# Redesigning a minibinder for a Bacteroidia DUF4440 protein

The target was a DUF4440 domain-containing protein from Bacteroidia.

Target sequence: MIRIALILLIAFVSCTPKTNTMTNYQEEVKQTELAFAQMAKESGVAAAFLFFAAEDAVIMRNKQLIKGKVAIQTYFEENANSYRDIELKWHPDKIDVAASGDLAYTYGNYQLINHANGETSEGIFHTVWKRQSDGQWRFVWD

Starting binder sequence: QPVTIYTLKIAVAMYQYLLRQLIRALENGGSEEEIRRLMRQAQEQAERIEEIIEELERQERQRRQQ

Predicted structure:
């Protein structure tokens, strides 16, 4: 004689899986990149980079790797005058997010405007983003 | 690496950015979770600013003893 109680326990297990779409992840990274660019405009390049950098972030400047947030801060402190009159503008042309939703890369063109001498230059940025334990995206490479 | 006035200026800029994001979220009906996160981040940044000021004051006291 099979017990009815066993069948009732199985029937009550109902999970509604949470699904995050790739579009939702791409939108998060897009908004993060746009916030990064907007902060650079409003609060300065150094503040924006230090705010959006992960603790273990790496940036490349003058063909050298600057590793970790402390070293990045030192770099901006030592080069503060070089950034005083610089406007840096960008937006992402490509956003690609891993299916896991915790790793992404972006790339696009940037424009650098030196207001002290009126010079402009262009280049390509490539940024790698990681979702932090608090759910926020920080760059690990820029 | 000694803490400098530039260190403080950057920390204040980050605090002001967080406050702007918090105000925007409140005005635009941001989620309760977003608002709590921004408030926590702003509080943490205020504490960091206080630590920077204390370190600047400590460095100044040491310099005056020379």
């Amino acid at each position: 004689m099979i017990r009815i109680a066993l069948i009732l326990l199985i029937a009550f297990v109902s999970c509604t899986p949470k699904t995050n779409t790739m579009t939702n992840y791409q939108e998060e990274v897009k908004q993060t990149e746009l916030a990064f660019a907007q902060m650079a405009k409003e609060s300065g390049v150094a503040a924006a980079f230090l705010f959006f950098a992960a603790e273990d972030a790496v940036i490349m400047r003058n063909k050298q790797l600057i590793k970790g947030k402390v070293a990045i801060q030192t770099y901006f402190e030592e080069n503060a005058n070089s950034y005083r009159d610089i406007e840096l503008k960008w937006h992402p042309d490509k956003i690609d997010v891993a299916a896991s939703g915790d790793l992404a890369y972006t790339y696009g063109n940037y424009q650098l405007i030196n207001h002290a001498n009126g010079e402009t230059s262009e280049g390509i940025f490539h940024t790698v983003w990681k979702r932090q334990s608090d759910g926020q995206w920080r760059f690990v490479w820029d | 690496q000694p803490v400098t006035i530039y260190t403080l200026k950057i920390a204040v800029a980050m605090y002001q950015y967080l406050l702007r994001q918090l105000i925007r979220a409140l005005e635009n009906g941001g989620s309760e979770e977003e608002i709590r996160r921004l408030m926590r981040q702003a509080q943490e940044q205020a504490e960091r600013i206080e630590e920077i000021i204390e370190e600047l004051e400590r460095q100044e006291r040491q310099r005056r003893q020379q």

No binding measurements were used here: every structure and outcome is a prediction.

## 1. M14Q

Met14, on the binder's first helix, rested against target Leu50 and Phe51. With glutamine there, predicted affinity was higher, and this candidate became the incumbent. Gln14 lay against target Met39 and Phe51 and hydrogen-bonded to the Ala47 backbone, probably anchoring the helix in this hydrophobic patch. Elsewhere, binder Thr4 replaced Thr7 as hydrogen-bond partner to target Glu77.

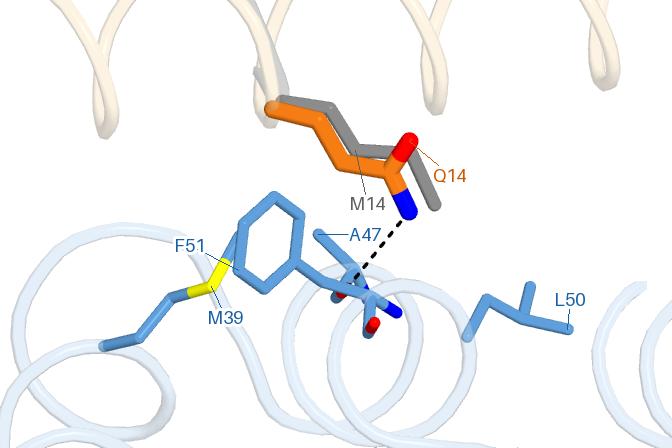
M14Q, with the old side chain gray, the new one orange, and target Met39, Ala47, Leu50 and Phe51 blue. Here and below, any dashes link polar atoms that lie close in one sampled model; the text goes by what most predictions agree on, which may be fewer bonds.

## 2. Y6F

Binder Tyr6, early in the first helix, contacted target Phe76, Glu77 and Ala80. Removing its hydroxyl gave a far poorer predicted binder that could not be placed reliably. The hydroxyl apparently mattered in this sequence, though the contacts did not show why.

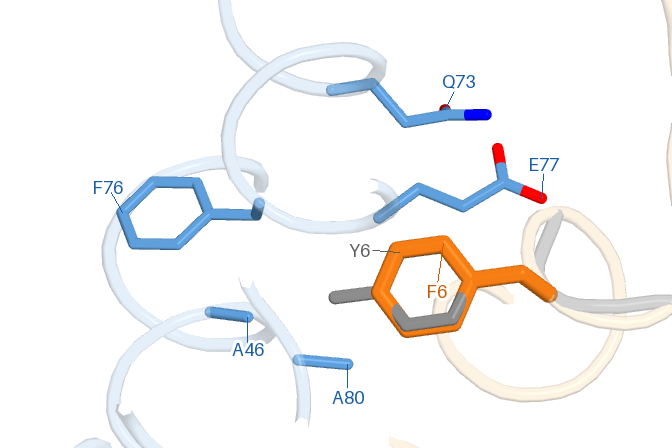
Y6F overlaid on the incumbent's pose, near target Phe76, Glu77 and Ala80.

## 3. A13G, Q14E and Q21G

Along the first helix, Ala13 grazed target Ser43 and Ala47, Gln14 bonded to the target backbone, and Gln21 had no lasting contact. Predicted affinity was much lower, and no dependable complex emerged. Glycine can destabilize helices, and charged glutamate cannot donate a hydrogen bond; either could have contributed.

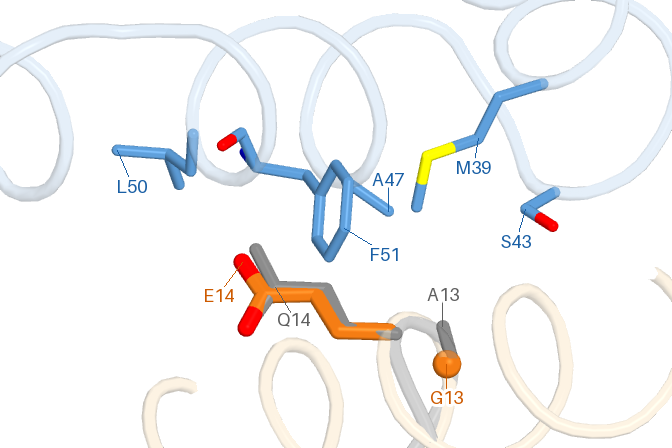
Q14E and A13G on the incumbent's pose, beside target Ser43, Ala47 and Phe51.

## 4. Y6L, Q14E and R24N

These mutations replaced the binder's ring beside target Phe76, its amide at target Ala47, and first-helix Arg24, which formed a salt bridge with target Glu42. The candidate was predicted to bind far more weakly, in no clear orientation. With several interactions altered together, the cause could not be singled out.

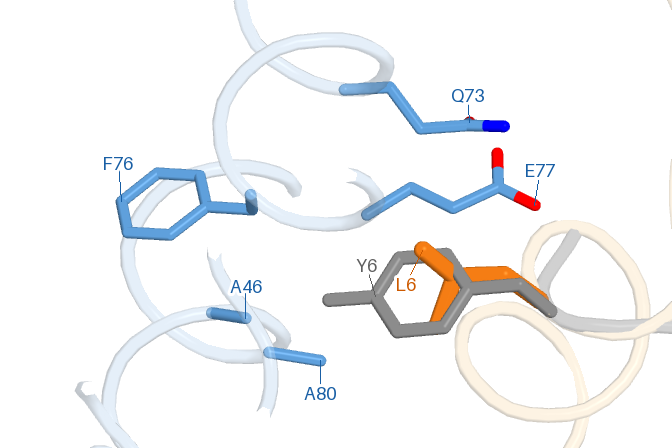
Y6L superimposed on the incumbent's pose, facing target Phe76 and Glu77.

## 5. A13I

Binder Ala13 only brushed target Ser43 and Ala47. Isoleucine made predicted affinity much lower and left the placement uncertain. A light contact need not mean spare room: a side chain that branches close to the backbone may have crowded the target.

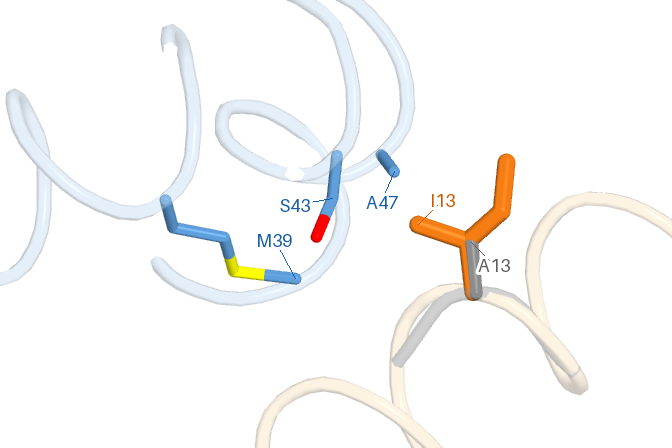
A13I on the incumbent's pose, with target Met39, Ser43 and Ala47.

## 6. I10W, Q14L and R37L

First-helix Ile10 sat against target Ala46, Ala47 and Leu50, a turn from the binder's Gln14 anchor, while second-helix Arg37 hydrogen-bonded to target Gln136. Replacing all three produced a much poorer predicted binder with no trustworthy pose. Tryptophan may have been too bulky, and leucine could not supply the anchoring hydrogen bond.

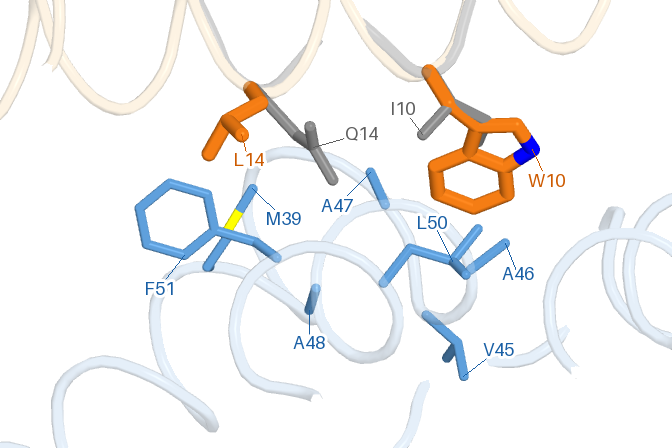
Q14L and I10W overlaid on the incumbent's pose, near target Ala46, Ala47, Leu50 and Phe51.

## 7. R37N

This mutation shortened binder Arg37, the partner of target Gln136. Predicted affinity was essentially unchanged, and the incumbent stayed. Asn37 hardly reached Gln136, and a hydrogen bond from binder Gln1 to target Thr74 also disappeared, suggesting that neither interaction contributed much.

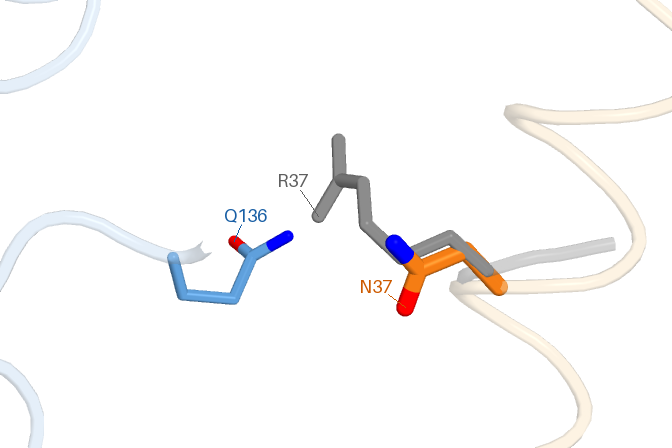
R37N beside target Gln136.

## 8. A13Q, R24W and R37E

Binder Ala13 lay near target Ser43 and Ala47, while the two arginines engaged target Glu42 and Gln136. Predicted affinity was far lower, with no convincing complex. Crowding at position 13 or the missing Arg24 salt bridge could explain it, as could the charge reversal at 37.

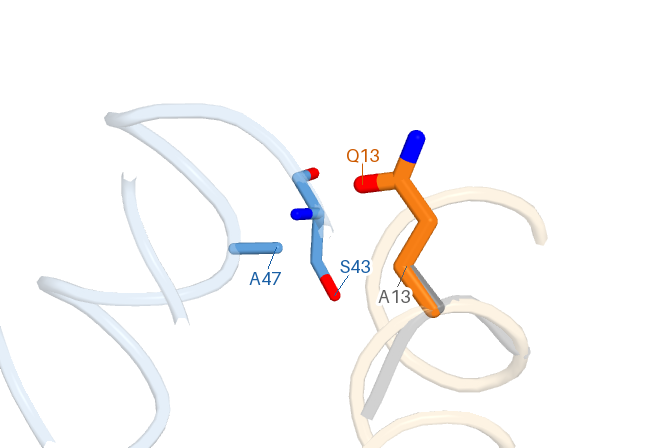
A13Q placed on the incumbent's pose, next to target Ser43 and Ala47.

## 9. R20Q

First-helix Arg20 made a salt bridge with target Glu42 and a hydrogen bond to Ser43. The glutamine candidate was predicted to bind much more weakly and had no reliable placement. Being shorter and neutral, glutamine probably could not replace the charge pairing.

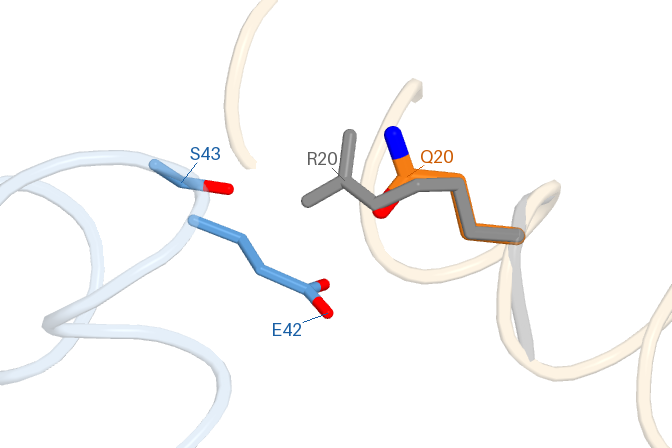
R20Q on the incumbent's pose, opposite target Glu42 and Ser43.

## 10. Q14D

Binder Gln14 touched target Met39 and Phe51 while bonding to the Ala47 backbone. Aspartate yielded a far poorer predicted binder whose position was unresolved. It likely offered too little reach and put a charge against a hydrophobic surface that had accepted neutral methionine and glutamine.

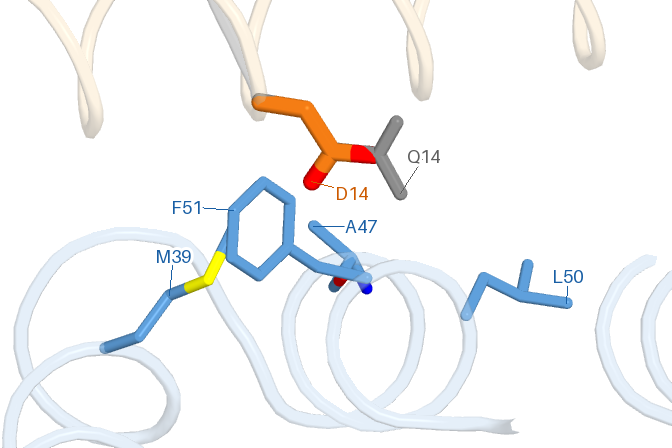
Q14D superimposed on the incumbent's pose, among target Met39, Ala47 and Phe51.

## 11. Y17W, L26I and Q41M

On the first helix, Tyr17 leaned on target Met39 and Phe51, and Leu26 had no persistent contact. Second-helix Gln41 skimmed target Gln136 and Arg138. The candidate was predicted to bind more tightly, so all three mutations joined M14Q in the incumbent.

Trp17 kept the tyrosine's partners and added target Ala35, Glu42 and Phe52. Met41 reached target Phe51, while Ile26 stayed out of the interface. Broader hydrophobic coverage by the larger ring and the methionine was the likely benefit, though no mutation was tested alone.

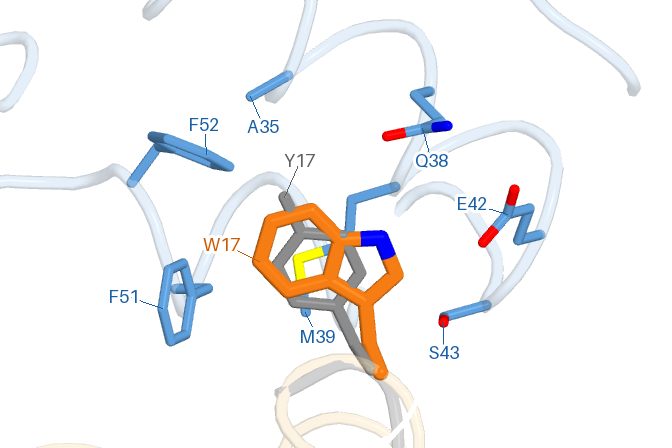
Y17W with the old binder laid onto the new pose, near target Ala35, Met39, Phe51 and Phe52.

## 12. Y6L, Q14R and E50N

In the new incumbent, Tyr6 contacted target Phe76 and Glu77 and hydrogen-bonded to the Phe76 backbone. Binder Gln14 still bonded to target Ala47, and second-helix Glu50 had no regular partner. Predicted affinity was much lower after the mutations, with no settled pose. Losing the ring or burying a long, charged arginine may have been responsible.

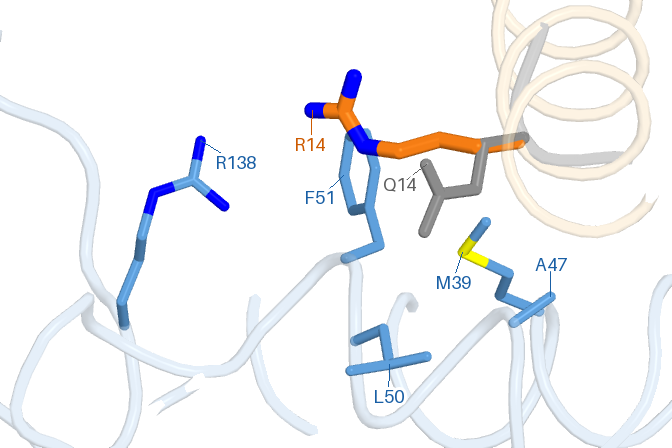
Q14R on the incumbent's pose, near target Met39, Ala47 and Phe51.

## 13. Y6I, T7Q and W17F

Binder Tyr6 lay against target Phe76, neighboring Thr7 hydrogen-bonded to target Gln73, and Trp17 covered the patch around target Met39. This candidate was a far poorer predicted binder and could not be positioned with confidence. Reduced aromatic surface at both 6 and 17 was a plausible cause.

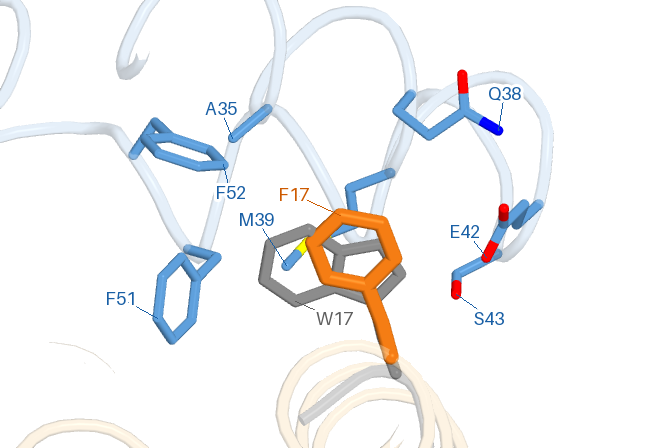
W17F with target Ala35, Met39, Phe51 and Phe52.

## 14. W17Y, L18M and R20Y

Binder Trp17 and adjacent Leu18 shared target Phe51, while Arg20 paired with target Glu42. The combination was predicted to bind far more weakly, without a dependable pose. Tyrosine had served at 17 before, so suspicion fell more on the lost Arg20 charge, in line with R20Q.

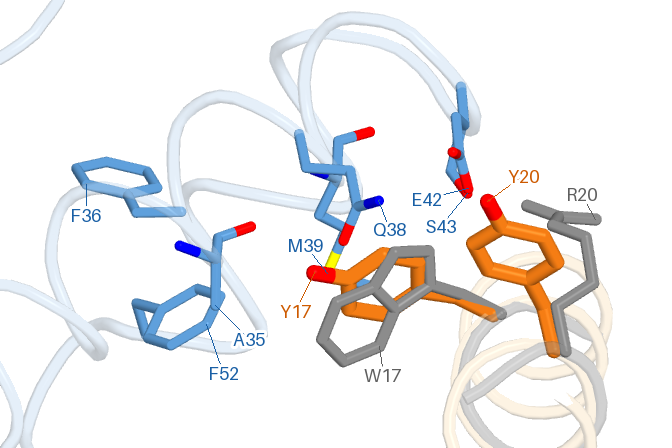
W17Y and R20Y overlaid on the incumbent's pose, by target Met39, Glu42 and Ser43.

## 15. L18Y

Binder Leu18 pressed against target Phe51. With tyrosine, predicted affinity was much lower. The binder adopted a different pose, in which Tyr18 touched target Met39 and hydrogen-bonded to Ser43. The larger, more polar side chain probably did not fit the original arrangement, and its new contacts did not compensate.

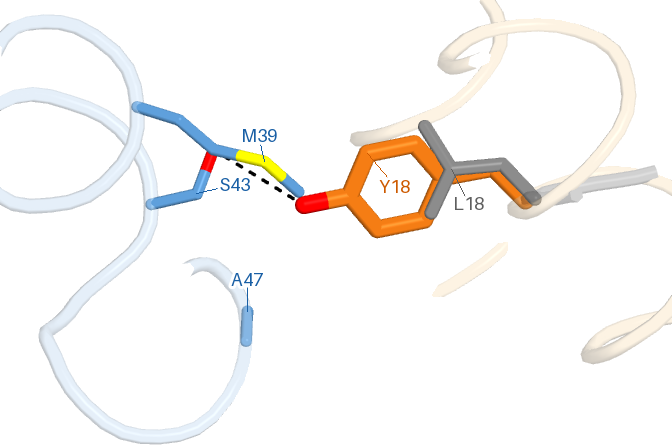
L18Y with the old binder laid onto the new pose, beside target Met39, Ser43 and Ala47.

## 16. W17T, L22F and E32I

Binder Trp17 spread over target Met39, Phe51 and their neighbors; first-helix Leu22 and second-helix Glu32 made no sustained target contact. The result was a much poorer predicted binder of uncertain orientation. Shrinking tryptophan to threonine was the likeliest cause, though it was not isolated.

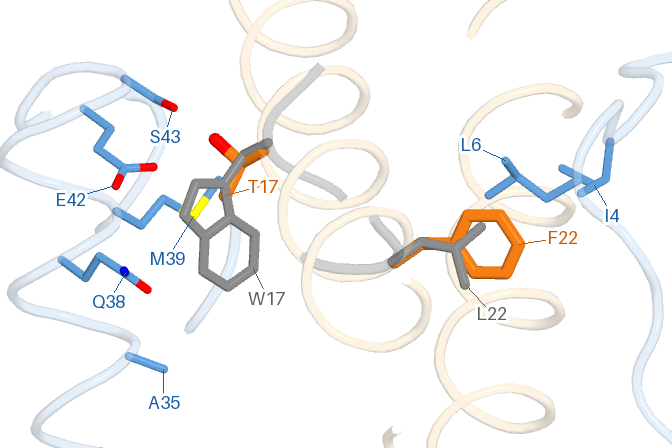
W17T and L22F on the incumbent's pose, with target Ala35, Met39 and Glu42.

## 17. I10Y, L18H and E50S

Binder Ile10 met target Ala46, Ala47 and Leu50, binder Leu18 met target Phe51, and binder Glu50 lacked a steady partner. Predicted affinity was far lower, and no reliable complex formed in the model. Polar rings may have suited these hydrophobic sites less than compact aliphatic side chains did.

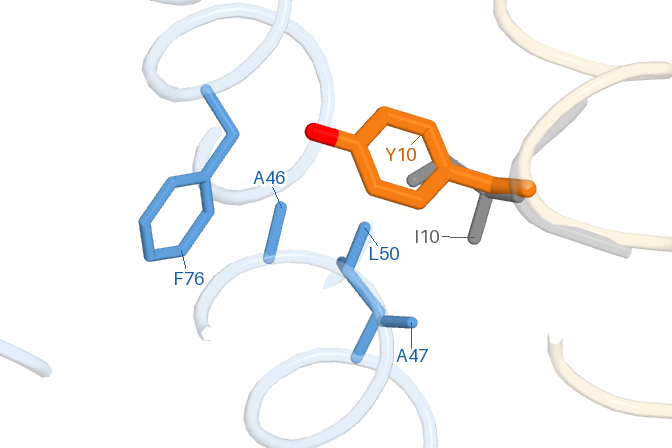
I10Y superimposed on the incumbent's pose, near target Ala46, Ala47, Leu50 and Phe76.

## 18. A13F, L18M and R20K

Binder Ala13 grazed target Ser43 and Ala47, Leu18 touched target Phe51, and Arg20 held target Glu42 and Ser43. The candidate was predicted to bind more weakly. Its pose shifted, leaving none of the new residues in stable contact. Binder Trp17 also lost target Ala35, and Met41 lost target Phe51. The phenylalanine may have displaced the helix, or lysine may have tethered it less well.

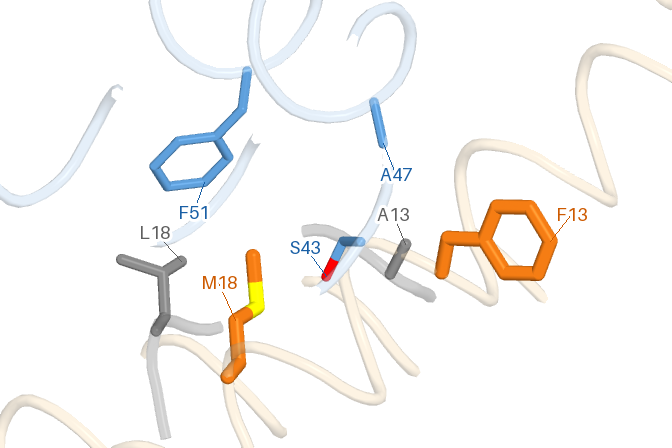
A13F and L18M with target Ser43, Ala47 and Phe51.

## 19. Y6F, T7E and E34K

Binder Tyr6 contacted target Phe76 and Glu77 and bonded to the Phe76 backbone. Binder Thr7 hydrogen-bonded to target Gln73, and second-helix Glu34 had no lasting contact. This candidate was a better predicted binder and became the incumbent.

Phe6 gave up the hydrogen bond but lay against target Gln73, Phe76 and Glu77. Glu7 both bonded to and rested on Gln73, while Lys34 remained outside the interface. Binder Gln14 lost some contact with target Ala47 but kept its hydrogen bond. Y6F alone had fared badly, so its effect apparently depended on context: the longer Glu7, the charge change at 34 or the mutations from candidate 11 may have compensated.

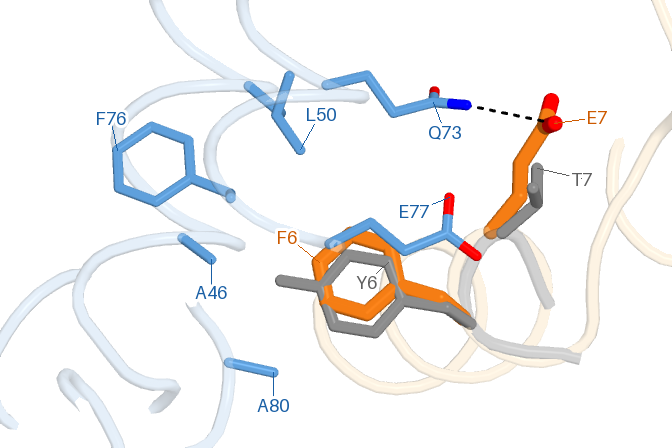
Y6F and T7E beside target Gln73, Phe76 and Glu77.

## The final design

Candidate 19 was the best overall, with far higher predicted affinity than the start and a confidently modelled interface. It carried Y6F, T7E, M14Q, Y17W, L26I, E34K and Q41M.

Final binder sequence: QPVTIFELKIAVAQYQWLLRQLIRAIENGGSEEKIRRLMRMAQEQAERIEEIIEELERQERQRRQQ

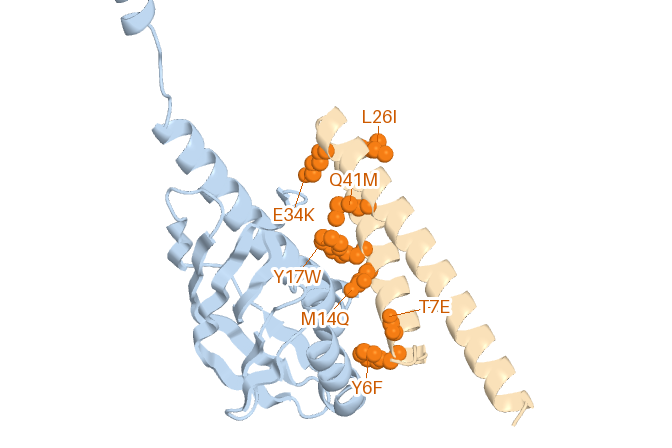
The final complex, with the target pale blue, the binder pale orange and side chains that differ from the start as orange spheres.

## What this target wants from a binder

The predictions favored hydrophobic cover of the target surface around Met39, Ala47 and Phe51. The binder supplied compact aliphatic residues at 10 and 18, plus tryptophan at 17 and methionine at 41, which arrived together. Within that patch, position 14 did best with a neutral glutamine that could hydrogen-bond to the target backbone.

Around the edges, they favored arginine at 20 opposite target Glu42, accompanied by binder Arg24. An aromatic ring at 6 and hydrogen-bonding side chains at 4 and 7 engaged target Gln73, Phe76 and Glu77, whereas binder Arg37 appeared dispensable.

Single mutations argued against isoleucine at 13, aspartate at 14, tyrosine at 18 and glutamine at 20. Combined mutations suggested, less firmly, keeping alanine at 13 and avoiding large rings at 10, any charge at 14 and a small residue at 17.